# Antibody replacements at the surface of yeast SGF29

An arginine stands on a loop of the target, its long, positively charged side chain close to both an acidic and an aromatic residue of the starting antibody. That target is the C-terminal domain of SGF29, a SAGA complex subunit from Saccharomyces cerevisiae. All structures here, and every gain, loss or tie, are computed rather than measured.

Target sequence: PNAPILVGSEVAYKPRRGSADGEWIQCEVLKVVADGTRFEVRDPEPDELGNSGKVYKCNRKELLLIPPGFPTKNYPPGTKVLARYPETTTFYPAIVIGTKRDGTCRLRFDGEEEVDKETEVTRRLVLPSPTALAN

Starting antibody Fv: VH: EVQLVQSGAEVKKPGESLKISCKGSGYNFIVYYIGWVRQMPGKGLEWMGIINLFSSETRYSPSFQGQVTISADKSITTAYLQWSSLKASDTAMYYCARVKSRSSSSPYSLWGQGTLVTVSS VL: DIVMTQTPLSSPVTLGQPASISCRSSQSLLDDQDDNFLSWLQQRPGQPPRLLIYEASNRASGVPDRFSGSGAGTDFTLKISRVEAEDVGVYYCMQDFQDPYTFGGGTKVEIK

Here is the predicted structure of the unmutated complex.
């Protein structure tokens, strides 16, 4: 959010290609240049040959900070969020259904086919949707 | 093993419907896309469209928009290509291919074996 | 639509000799990450396509090092340093820079 993005920060990165459907991918910041306006981030998933993941050049608008600690404020039900889908490194759009006592978010991901299915995601991996500010 | 297995060859008459399948296994299906490619007899390759397996959103080549339907069933890791009314000009080999949204991986790195569709009266 | 033009259409080659295939796109395939959205596919007789090269120059897993890709922007080349019998087939370039994704017309490599 307002915290600076530094080398070593975990971020959700919005790729310009191959991800037009609202997906963001978890990356680690490798470089911060141009007085904090430009970044290089690394996709943690290795390529098909097992080499280190791809590095992307990007600006601040293409990044959301994944907070290192546990945020204390819960999202109200109905909030549009980006949340990391279990067993992946990809953030997808979802709607908050509620919050458990331990802070875990109960979410319904966009595109969920099963009626009333909820997915639980730890609060740290649930980020504000950048498109929610336009409404 | 990591693979895409397509449904078997089809022999159909004009006007009949058809739904062919592409089943993925051995990998996390939901974080990939499935693209469909047509190859008419003796001809090159044509991109038909692509489906996002997480959102179910589809994009079509303008040449195929309104001509076919691409869909998927995530619960059985299967994508589909469907015609409501086949024409003789639909006779072709149809391939599905796995497409990764991340540019850190090779696009179209995994292909199904193909489904031959023959449409004749 | 981005038009992909391959030359030659046919490349008969003596075993052990090199082959070179050109692909030109009607607009640049280079993005703001300096990546070229250009792949090379091989289709052996009776088989599905197989990815050989992605991002213009990266060999896919399991592809022999006699295959190499080069070029950027609008001009790309696939080279086979020493053609073997198993290299017979049709080679396609493909762009996935923008919809609709498009292929070159193909280059048939055959042993003469």
């Amino acid at each position: 959010p307002n915290a600076p993005i530094l080398v070593g920060s975990e971020v959700a990165y919005k790729p310009r290609r191959g991800s037009a459907d609202g997906e963001w991918i978890q990356c680690e910041v490798l470089k911060v240049v141009a007085d904090g306006t430009r970044f290089e981030v690394r996709d943690p998933e290795p390529d098909e040959l097992g080499n280190s993941g791809k590095v992307y050049k990007c600006n601040r608008k293409e990044l959301l900070l994944i907070p290192p600690g546990f945020p204390t404020k819960n999202y109200p039900p109905g909030t549009k969020v980006l949340a990391r889908y279990p067993e992946t490194t990809t953030f997808y759009p979802a709607i908050v259904i509620g919050t458990k006592r331990d802070g875990t978010c109960r979410l319904r991901f966009d595109g969920e086919e099963e009626v009333d299915k909820e997915t639980e995601v730890t609060r740290r991996l649930v980020l504000p949707s950048p498109t929610a500010l336009a409404n | 093993e990591v693979q895409l297995v397509q449904s078997g060859a089809e022999v159909k008459k004009p006007g009949e419907s058809l739904k062919i399948s592409c089943k993925g296994s051995g990998y996390n299906f939901i974080v990939y896309y499935i693209g469909w490619v047509r190859q008419m007899p003796g001809k090159g390759l044509e991109w038909m469209g692509i489906i996002n397996l997480f959102s179910s959103e589809t994009r079509y080549s303008p040449s195929f928009q309104g001509q076919v339907t691409i869909s998927a069933d995530k619960s059985i890791t299967t994508a589909y290509l469907q015609w409501s009314s086949l024409k003789a000009s639909d006779t072709a080999m149809y391939y599905c291919a796995r497409v990764k949204s991340r540019s850190s991986s090779s696009p179209y790195s995994l292909w199904g074996q193909g489904t031959l569709v023959t449409v004749s009266s | 639509d981005i038009v992909m033009t391959q030359t030659p259409l046919s490349s008969p080659v003596t075993l052990g000799q090199p082959a070179s295939i050109s692909c030109r796109s009607s607009q640049s395939l280079l993005d703001d990450q300096d990546d070229n959205f250009l792949s090379w596919l091989q289709q052996r007789p009776g088989q599905p396509p197989r990815l050989l090269i992605y991002e213009a120059s990266n060999r896919a897993s399991g592809v022999p090092d006699r295959f190499s890709g080069s070029g950027a922007g609008t001009d790309f080349t696939l080279k086979i340093s020493r053609v073997e019998a198993e290299d017979v087939g049709v080679y396609y370039c493909m762009q996935d820079f923008q919809d609709p994704y498009t292929f070159g017309g193909g280059t048939k490599v055959e042993i003469k």

Numbering is sequential along each chain, not by an antibody scheme. Each design is made from, and compared with, the best so far, called the working design.

## Light-chain D32E + F37W

What do a longer acid and a larger ring do in CDR-L1?

Prediction: Computed affinity is about the same, so neither stays. The glutamate keeps the salt bridge to target R16 and adds one to R17, the loop arginine. Tryptophan extends the ring's packing from target R17 to G18, without evident benefit.

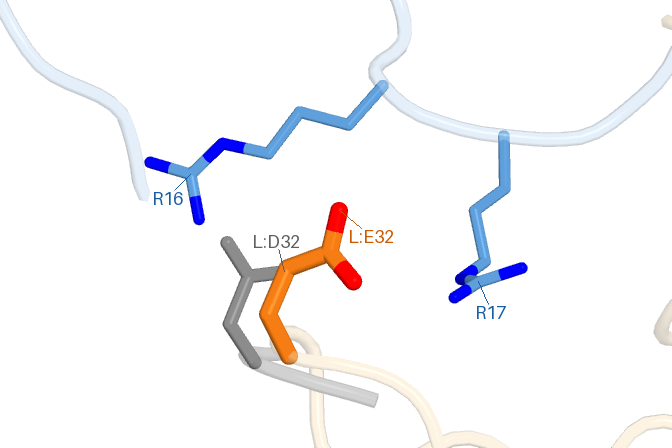
Light-chain D32E beside target R16 and R17, with the old side chain gray, the new one orange and target residues blue. Dashes in these pictures mark polar contacts in a single prediction; a bond that most other predictions lack is treated as absent in the text.

## Heavy-chain F54Y + S101Y + S105N and light-chain Q98E

How do added tyrosines fare alongside polar replacements?

Prediction: The computed effect is neutral, and the set is dropped. In CDR-H2, heavy-chain Y54 hydrogen-bonds to the target backbone at P93, D110 and G111 but loses phenylalanine's packing on Y85. In CDR-H3, heavy-chain Y101 and N105 engage target R17, where the serines did little. Light-chain E98 stays peripheral.

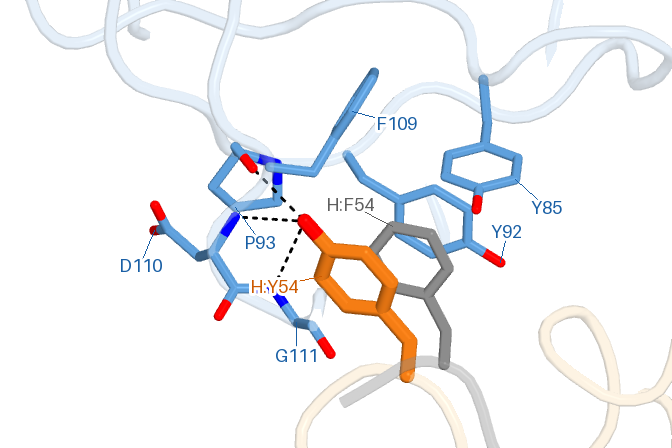
Heavy-chain F54Y among target Y85, Y92, P93, F109, D110 and G111.

## Heavy-chain Y33W + N52D + K100N and light-chain Q33N

What follows from changing every heavy-chain CDR together with CDR-L1?

Prediction: Modelled affinity holds level, and nothing carries forward. Heavy-chain positions 33 and 52 lose their hydrogen bonds to target D21, and the new aspartate sits near the like charge of target E23. Fresh bonds, from heavy-chain N100 to target E48 and light-chain N33 to the target V55 backbone, may compensate.

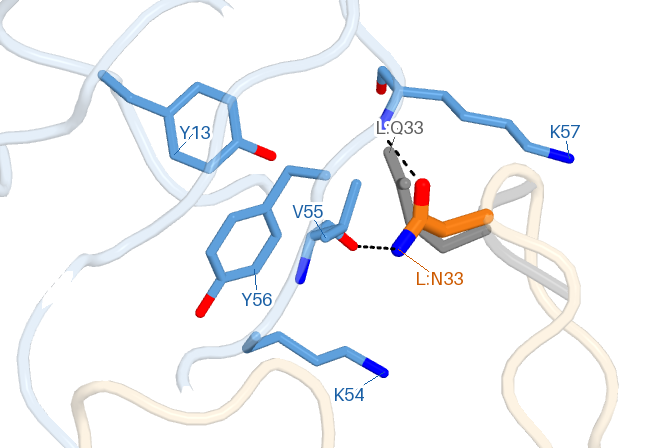
Light-chain Q33N beside target V55, Y56 and K57.

## Light-chain D35Y + F37Q + R59Y

What happens when neutral polar side chains enter CDR-L1 and CDR-L2?

Prediction: The design ties and is set aside. Light-chain Y35 trades a salt bridge with target K54 for packing there and a bond to the V55 backbone. Light-chain Q37 adds a hydrogen bond to target R17, while light-chain F97 loses hold of that arginine. The backbone of light-chain Y59 reaches target N51.

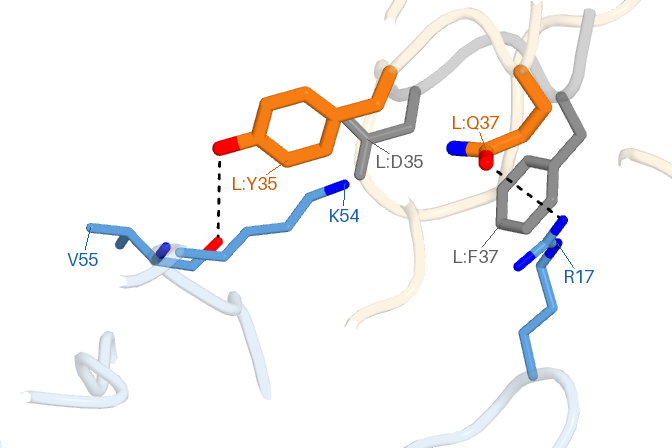
Light-chain D35Y + F37Q with target R17, K54 and V55.

## Light-chain Q33N

What does shortening this CDR-L1 amide do by itself?

Prediction: Computed affinity hardly moves, so glutamine remains. Asparagine still touches target Y56 and bonds to the K57 backbone. It gains a bond to the target V55 backbone but stops packing against K57, apparently an even exchange.

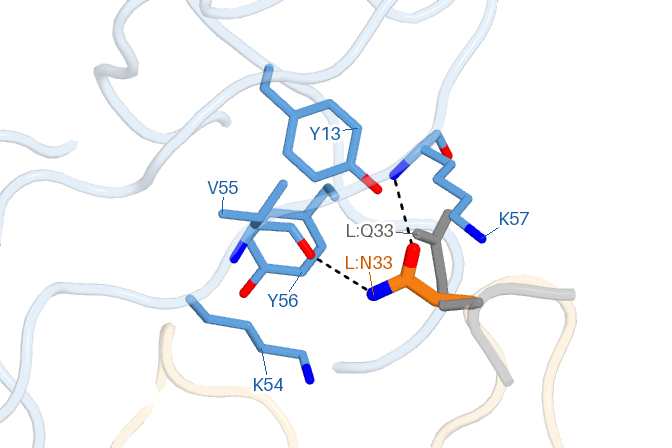
Light-chain Q33N along target K54 through K57.

## Heavy-chain F54W

How does the target's aromatic cluster take a larger CDR-H2 ring?

Prediction: Predicted affinity is slightly lower, and phenylalanine stays. Tryptophan keeps the packing against target Y85, Y92 and F109 and also reaches D21 and the D110 backbone. However, heavy-chain Y33 and N52 lose hydrogen bonds to target D21 and E23, respectively, suggesting that the bulk disturbs its neighbors.

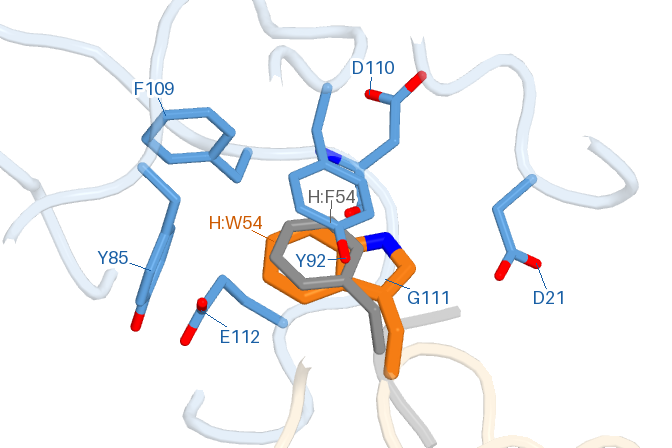
Heavy-chain F54W with target D21, Y85, Y92, F109 and D110.

## Heavy-chain S109T and light-chain Q33N + D96S

What if the shorter amide comes with a CDR-H3 threonine and a CDR-L3 serine?

Prediction: Predicted affinity rises, making this the working design. Threonine keeps serine's hydrogen bond to target E48 and, with its extra methyl group, packs against E48 and L49. Light-chain N33 again bonds to the target V55 backbone, while light-chain position 96 has no stable contact before or after. Since Q33N alone is neutral, the other replacements or the combination probably matter.

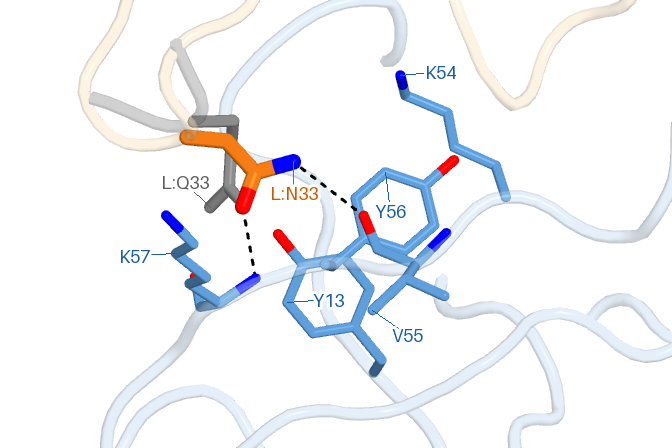
Light-chain Q33N near target Y13, V55, Y56 and K57.

## Light-chain F37Y

What does a hydroxyl on this CDR-L1 ring change?

Prediction: The predicted effect is slightly positive, and tyrosine is kept. Either ring rests against target R17, so the direct contact does not explain the difference. Elsewhere, heavy-chain N28 gains a hydrogen bond to the target E87 backbone, and the heavy-chain S101 backbone bonds to target S19.

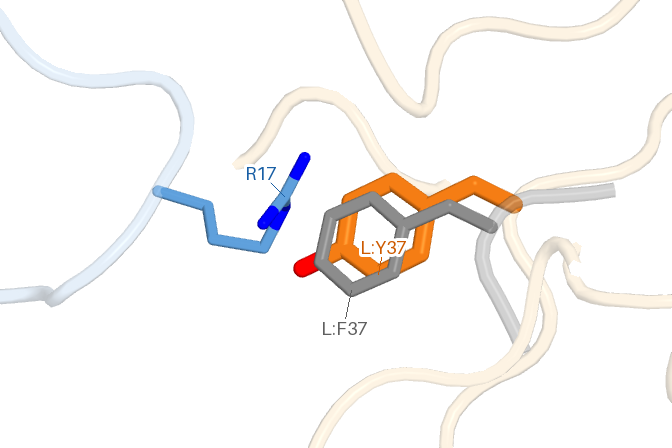
Light-chain F37Y beside target R17.

## Heavy-chain N52K + K100S + S106D and light-chain Y101P

How does rearranging charge in CDR-H2 and CDR-H3 combine with a CDR-L3 proline?

Prediction: The set is computed to be favorable and becomes the working design. Heavy-chain position 52 moves its hydrogen bond from target E23 to the A20 backbone. Heavy-chain S100 bonds to target E48, replacing lysine's salt bridge to E45.

At previously quiet positions, heavy-chain D106 bonds to the target S19 and A20 backbone, and light-chain P101 packs against target S19. A closer fit around this loop may explain the gain, though no replacement is isolated.

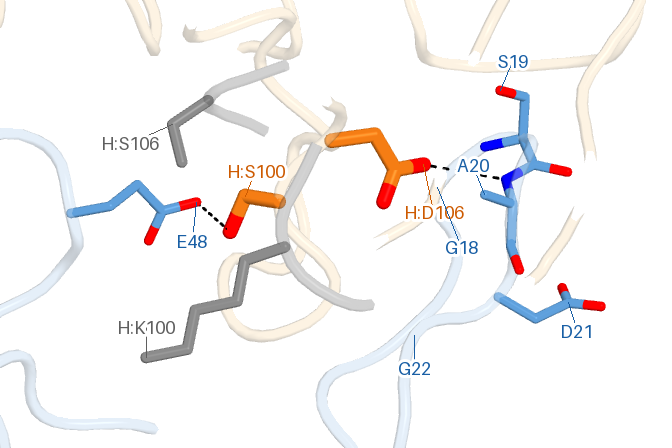
Heavy-chain S106D + K100S with target S19, A20 and E48, the old binder laid onto the new pose.

## Heavy-chain Y32H + D106S and light-chain S96D + F97L

What comes of moving an acid from CDR-H3 to CDR-L3 while replacing two aromatics?

Prediction: Expected affinity is essentially unchanged, and the working design stands. Heavy-chain position 106 gives up target S19 and A20 for R17, while the light-chain backbone at 96 and 97 bonds more extensively to target S19. Heavy-chain H32 keeps tyrosine's packing on target E48 and adds a hydrogen bond.

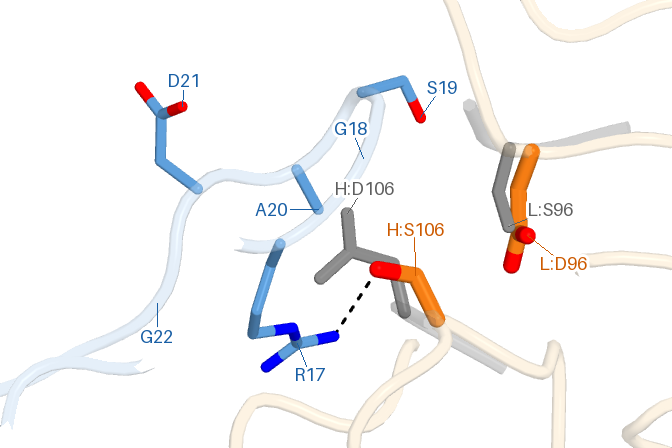
Heavy-chain D106S and light-chain S96D along target R17 through G22.

## Light-chain N33Q

Does amide length in CDR-L1 matter in this background?

Prediction: The reversal scores about level, so asparagine stays. Both side chains lie against target Y56 and K57 and bond to the K57 backbone, suggesting that this strand accepts either length.

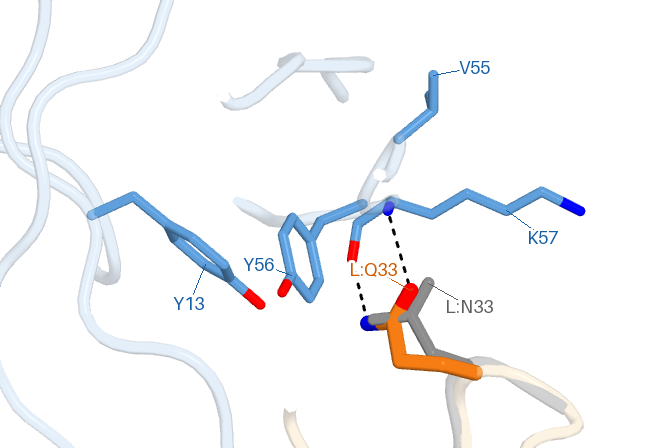
Light-chain N33Q beside target V55, Y56 and K57.

## Heavy-chain R102Q

What happens when this CDR-H3 arginine becomes a neutral amide?

Prediction: Predicted affinity falls, and arginine is retained. Glutamine still packs against target I25 and bonds to T90, but the salt bridge to D43 and the hydrogen bond to T89 disappear. This acidic site probably favors arginine's charge and its broad, hydrogen-donating tip.

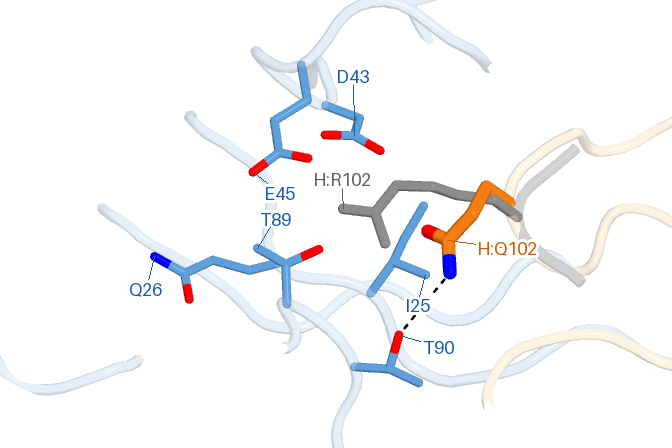
Heavy-chain R102Q among target I25, D43, E45, T89 and T90.

## Heavy-chain K52S + S55N and light-chain N33Q

How do small polar CDR-H2 residues fare with the longer CDR-L1 amide?

Prediction: This scores far below the working design and is discarded. Heavy-chain S52 and N55 both bond to target D21, but lysine's bond to the target A20 backbone goes. Heavy-chain Y33 also loses packing on target E23, and heavy-chain R59 its bond to the target S19 backbone. Light-chain N33Q keeps its contacts and is neutral alone, so suspicion falls on the heavy-chain pair.

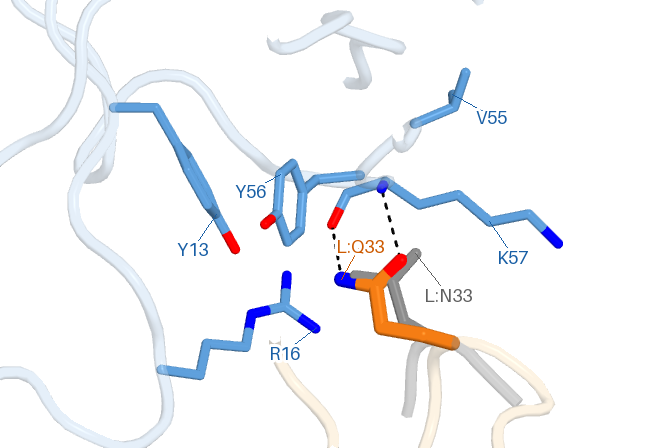
Light-chain N33Q with target R16, V55, Y56 and K57.

## Heavy-chain K52N + D106I + T109S and light-chain Y37F

What if three starting residues return alongside a CDR-H3 isoleucine?

Prediction: The computed effect is negligible, and none is adopted. Heavy-chain I106 leaves target S19 and A20 to pack against D47, E48 and L49. Heavy-chain N52 and S109 bond to target E23 and E48, respectively, while light-chain F37 lacks tyrosine's bond to the target R16 backbone. The new packing may offset what the reversals give up.

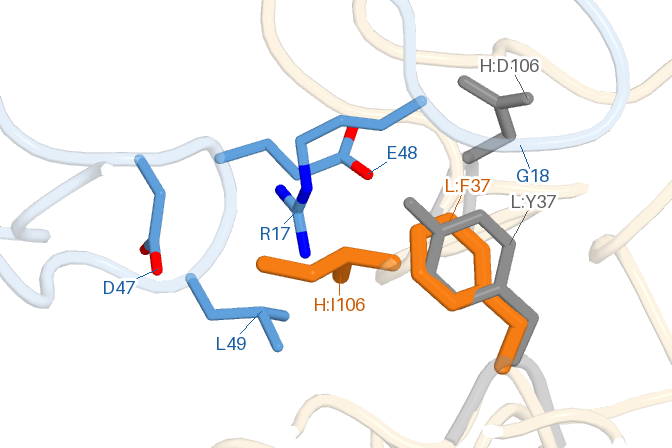
Heavy-chain D106I and light-chain Y37F with target R17, G18 and D47 through L49, the old binder laid onto the new pose.

## Heavy-chain P107F

What does an aromatic ring do in place of this CDR-H3 proline?

Prediction: Modelled affinity is much the same, so proline remains for now. Both residues rest against target L49, and the larger hydrophobic side chain finds no additional partner.

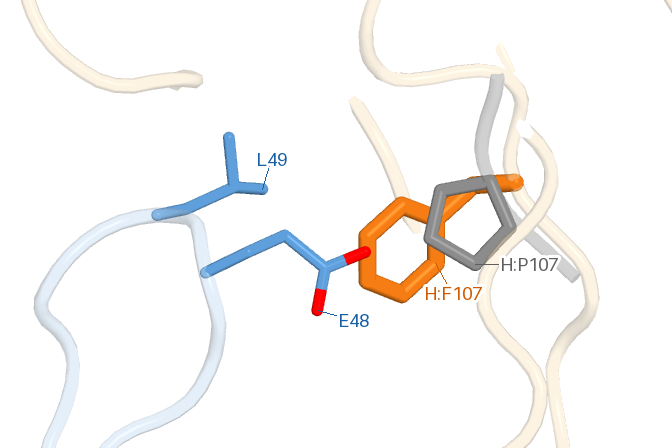
Heavy-chain P107F beside target E48 and L49.

## Heavy-chain Y33W + S100G + D106S

How does a larger CDR-H1 ring pair with smaller CDR-H3 residues?

Prediction: The result is a computed tie, and the set is left behind. Tryptophan preserves tyrosine's contacts with target A20 and E23 and adds G22. Glycine gives up the bond to target E48, and serine those to the target S19 and A20 backbone, so gains and losses may cancel.

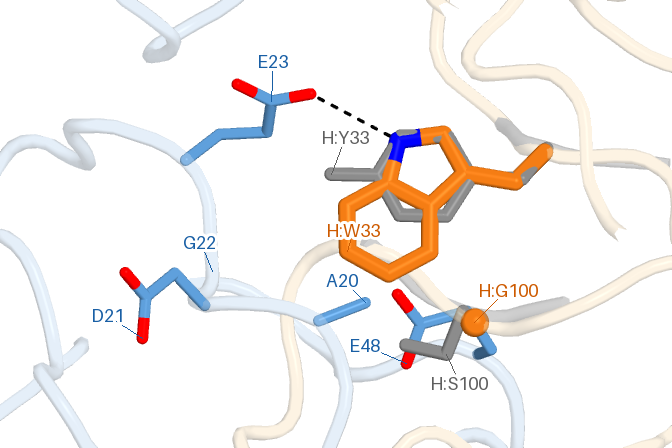
Heavy-chain Y33W + S100G with target A20, G22, E23 and E48.

## Heavy-chain S100R + D106I + T109N

How does a more positive CDR-H3 suit the target's acidic loop?

Prediction: Expected affinity shows no clear shift, leaving the working design in place. Arginine exchanges serine's bond to target E48 for a salt bridge to E45 and a bond to the P46 backbone. Isoleucine leaves target S19 and A20 for E48, and asparagine bonds to E48 without threonine's packing. Extra charge pairing brings no net benefit in this combination.

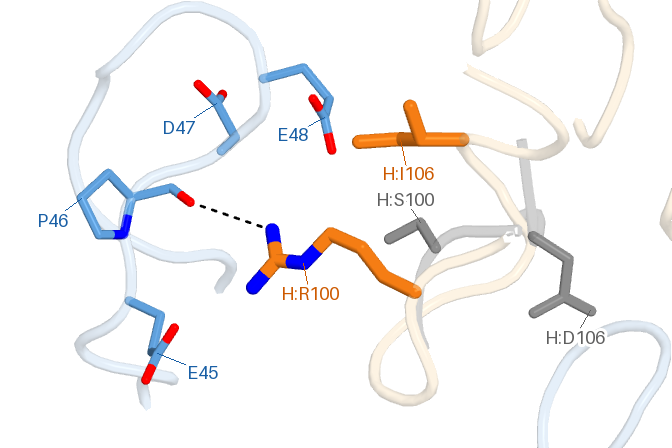
Heavy-chain D106I + S100R with target E45 through E48, the old binder laid onto the new pose.

## Heavy-chain K52S

What does this CDR-H2 serine do on its own?

Prediction: It is computed to be unfavorable, so lysine stays. Serine again bonds to target D21 instead of the A20 backbone. Heavy-chain Y33 loses packing on target A20 and E23, and heavy-chain R59 releases target S19. The short side chain may change how the whole target loop sits.

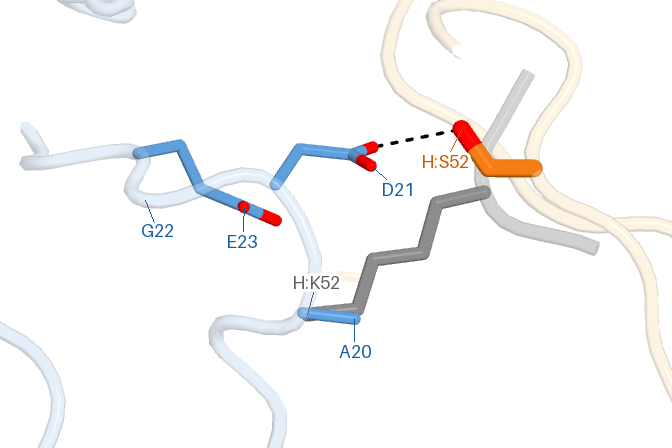
Heavy-chain K52S beside target A20 through E23.

## Heavy-chain Y33W + P107G

What happens when the CDR-H1 tryptophan comes with a CDR-H3 glycine?

Prediction: Predicted affinity is higher, and both are kept. Tryptophan spreads over target A20, G22 and E23, retaining the hydrogen bond to E23. Glycine loses proline's contact with target L49 but may let CDR-H3 settle differently: heavy-chain R98 gains a salt bridge to target E48, and heavy-chain S104 bonds to the target S19 backbone. Earlier designs containing Y33W are neutral, and neither replacement can take sole credit.

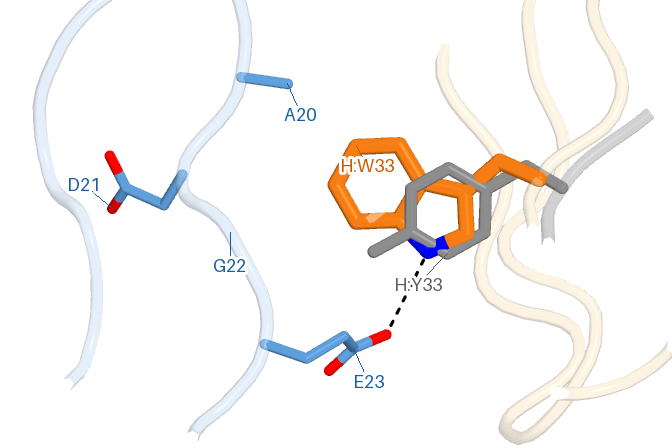
Heavy-chain Y33W beside target A20 through E23.

## The accumulated replacements

That last design is the best overall and scores far above the start. It carries heavy-chain Y33W + N52K + K100S + S106D + P107G + S109T and light-chain Q33N + F37Y + D96S + Y101P.

Final sequence: VH: EVQLVQSGAEVKKPGESLKISCKGSGYNFIVYWIGWVRQMPGKGLEWMGIIKLFSSETRYSPSFQGQVTISADKSITTAYLQWSSLKASDTAMYYCARVSSRSSSDGYTLWGQGTLVTVSS VL: DIVMTQTPLSSPVTLGQPASISCRSSQSLLDDNDDNYLSWLQQRPGQPPRLLIYEASNRASGVPDRFSGSGAGTDFTLKISRVEAEDVGVYYCMQSFQDPPTFGGGTKVEIK

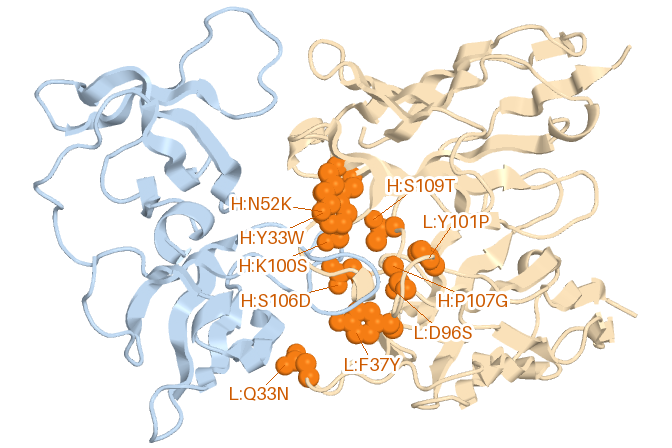
The whole final complex, with the target pale blue, the binder pale orange and side chains that differ from the start as orange spheres.

## What SGF29 wants from a binder

The predictions favor arginine at heavy-chain 102, paired with target D43 and E45 and bonded to T89 and T90. They also favor an aromatic at heavy-chain 54 against target Y85, Y92 and F109, where phenylalanine is enough.

The target loop from R17 to E23 suits a mix of rings and backbone hydrogen bonds. Light-chain Y37 and nearby aspartates meet target R17, light-chain S96 and P101 meet target S19, and heavy-chain W33, favored together with heavy-chain G107, covers the loop's far end. Elsewhere, heavy-chain T109 offers both a hydroxyl and packing to target E48 and L49, and either amide at light-chain 33 serves the target strand at K57.

The predictions argue against glutamine at heavy-chain 102, serine at heavy-chain 52 and, mildly, tryptophan at heavy-chain 54. Lysine is preferred to serine at heavy-chain 52, although its bond to target A20 is absent from the best design and may not be the reason. Added contacts often leave predicted affinity unchanged, so judge each replacement by what its neighbors keep as well as by what it touches.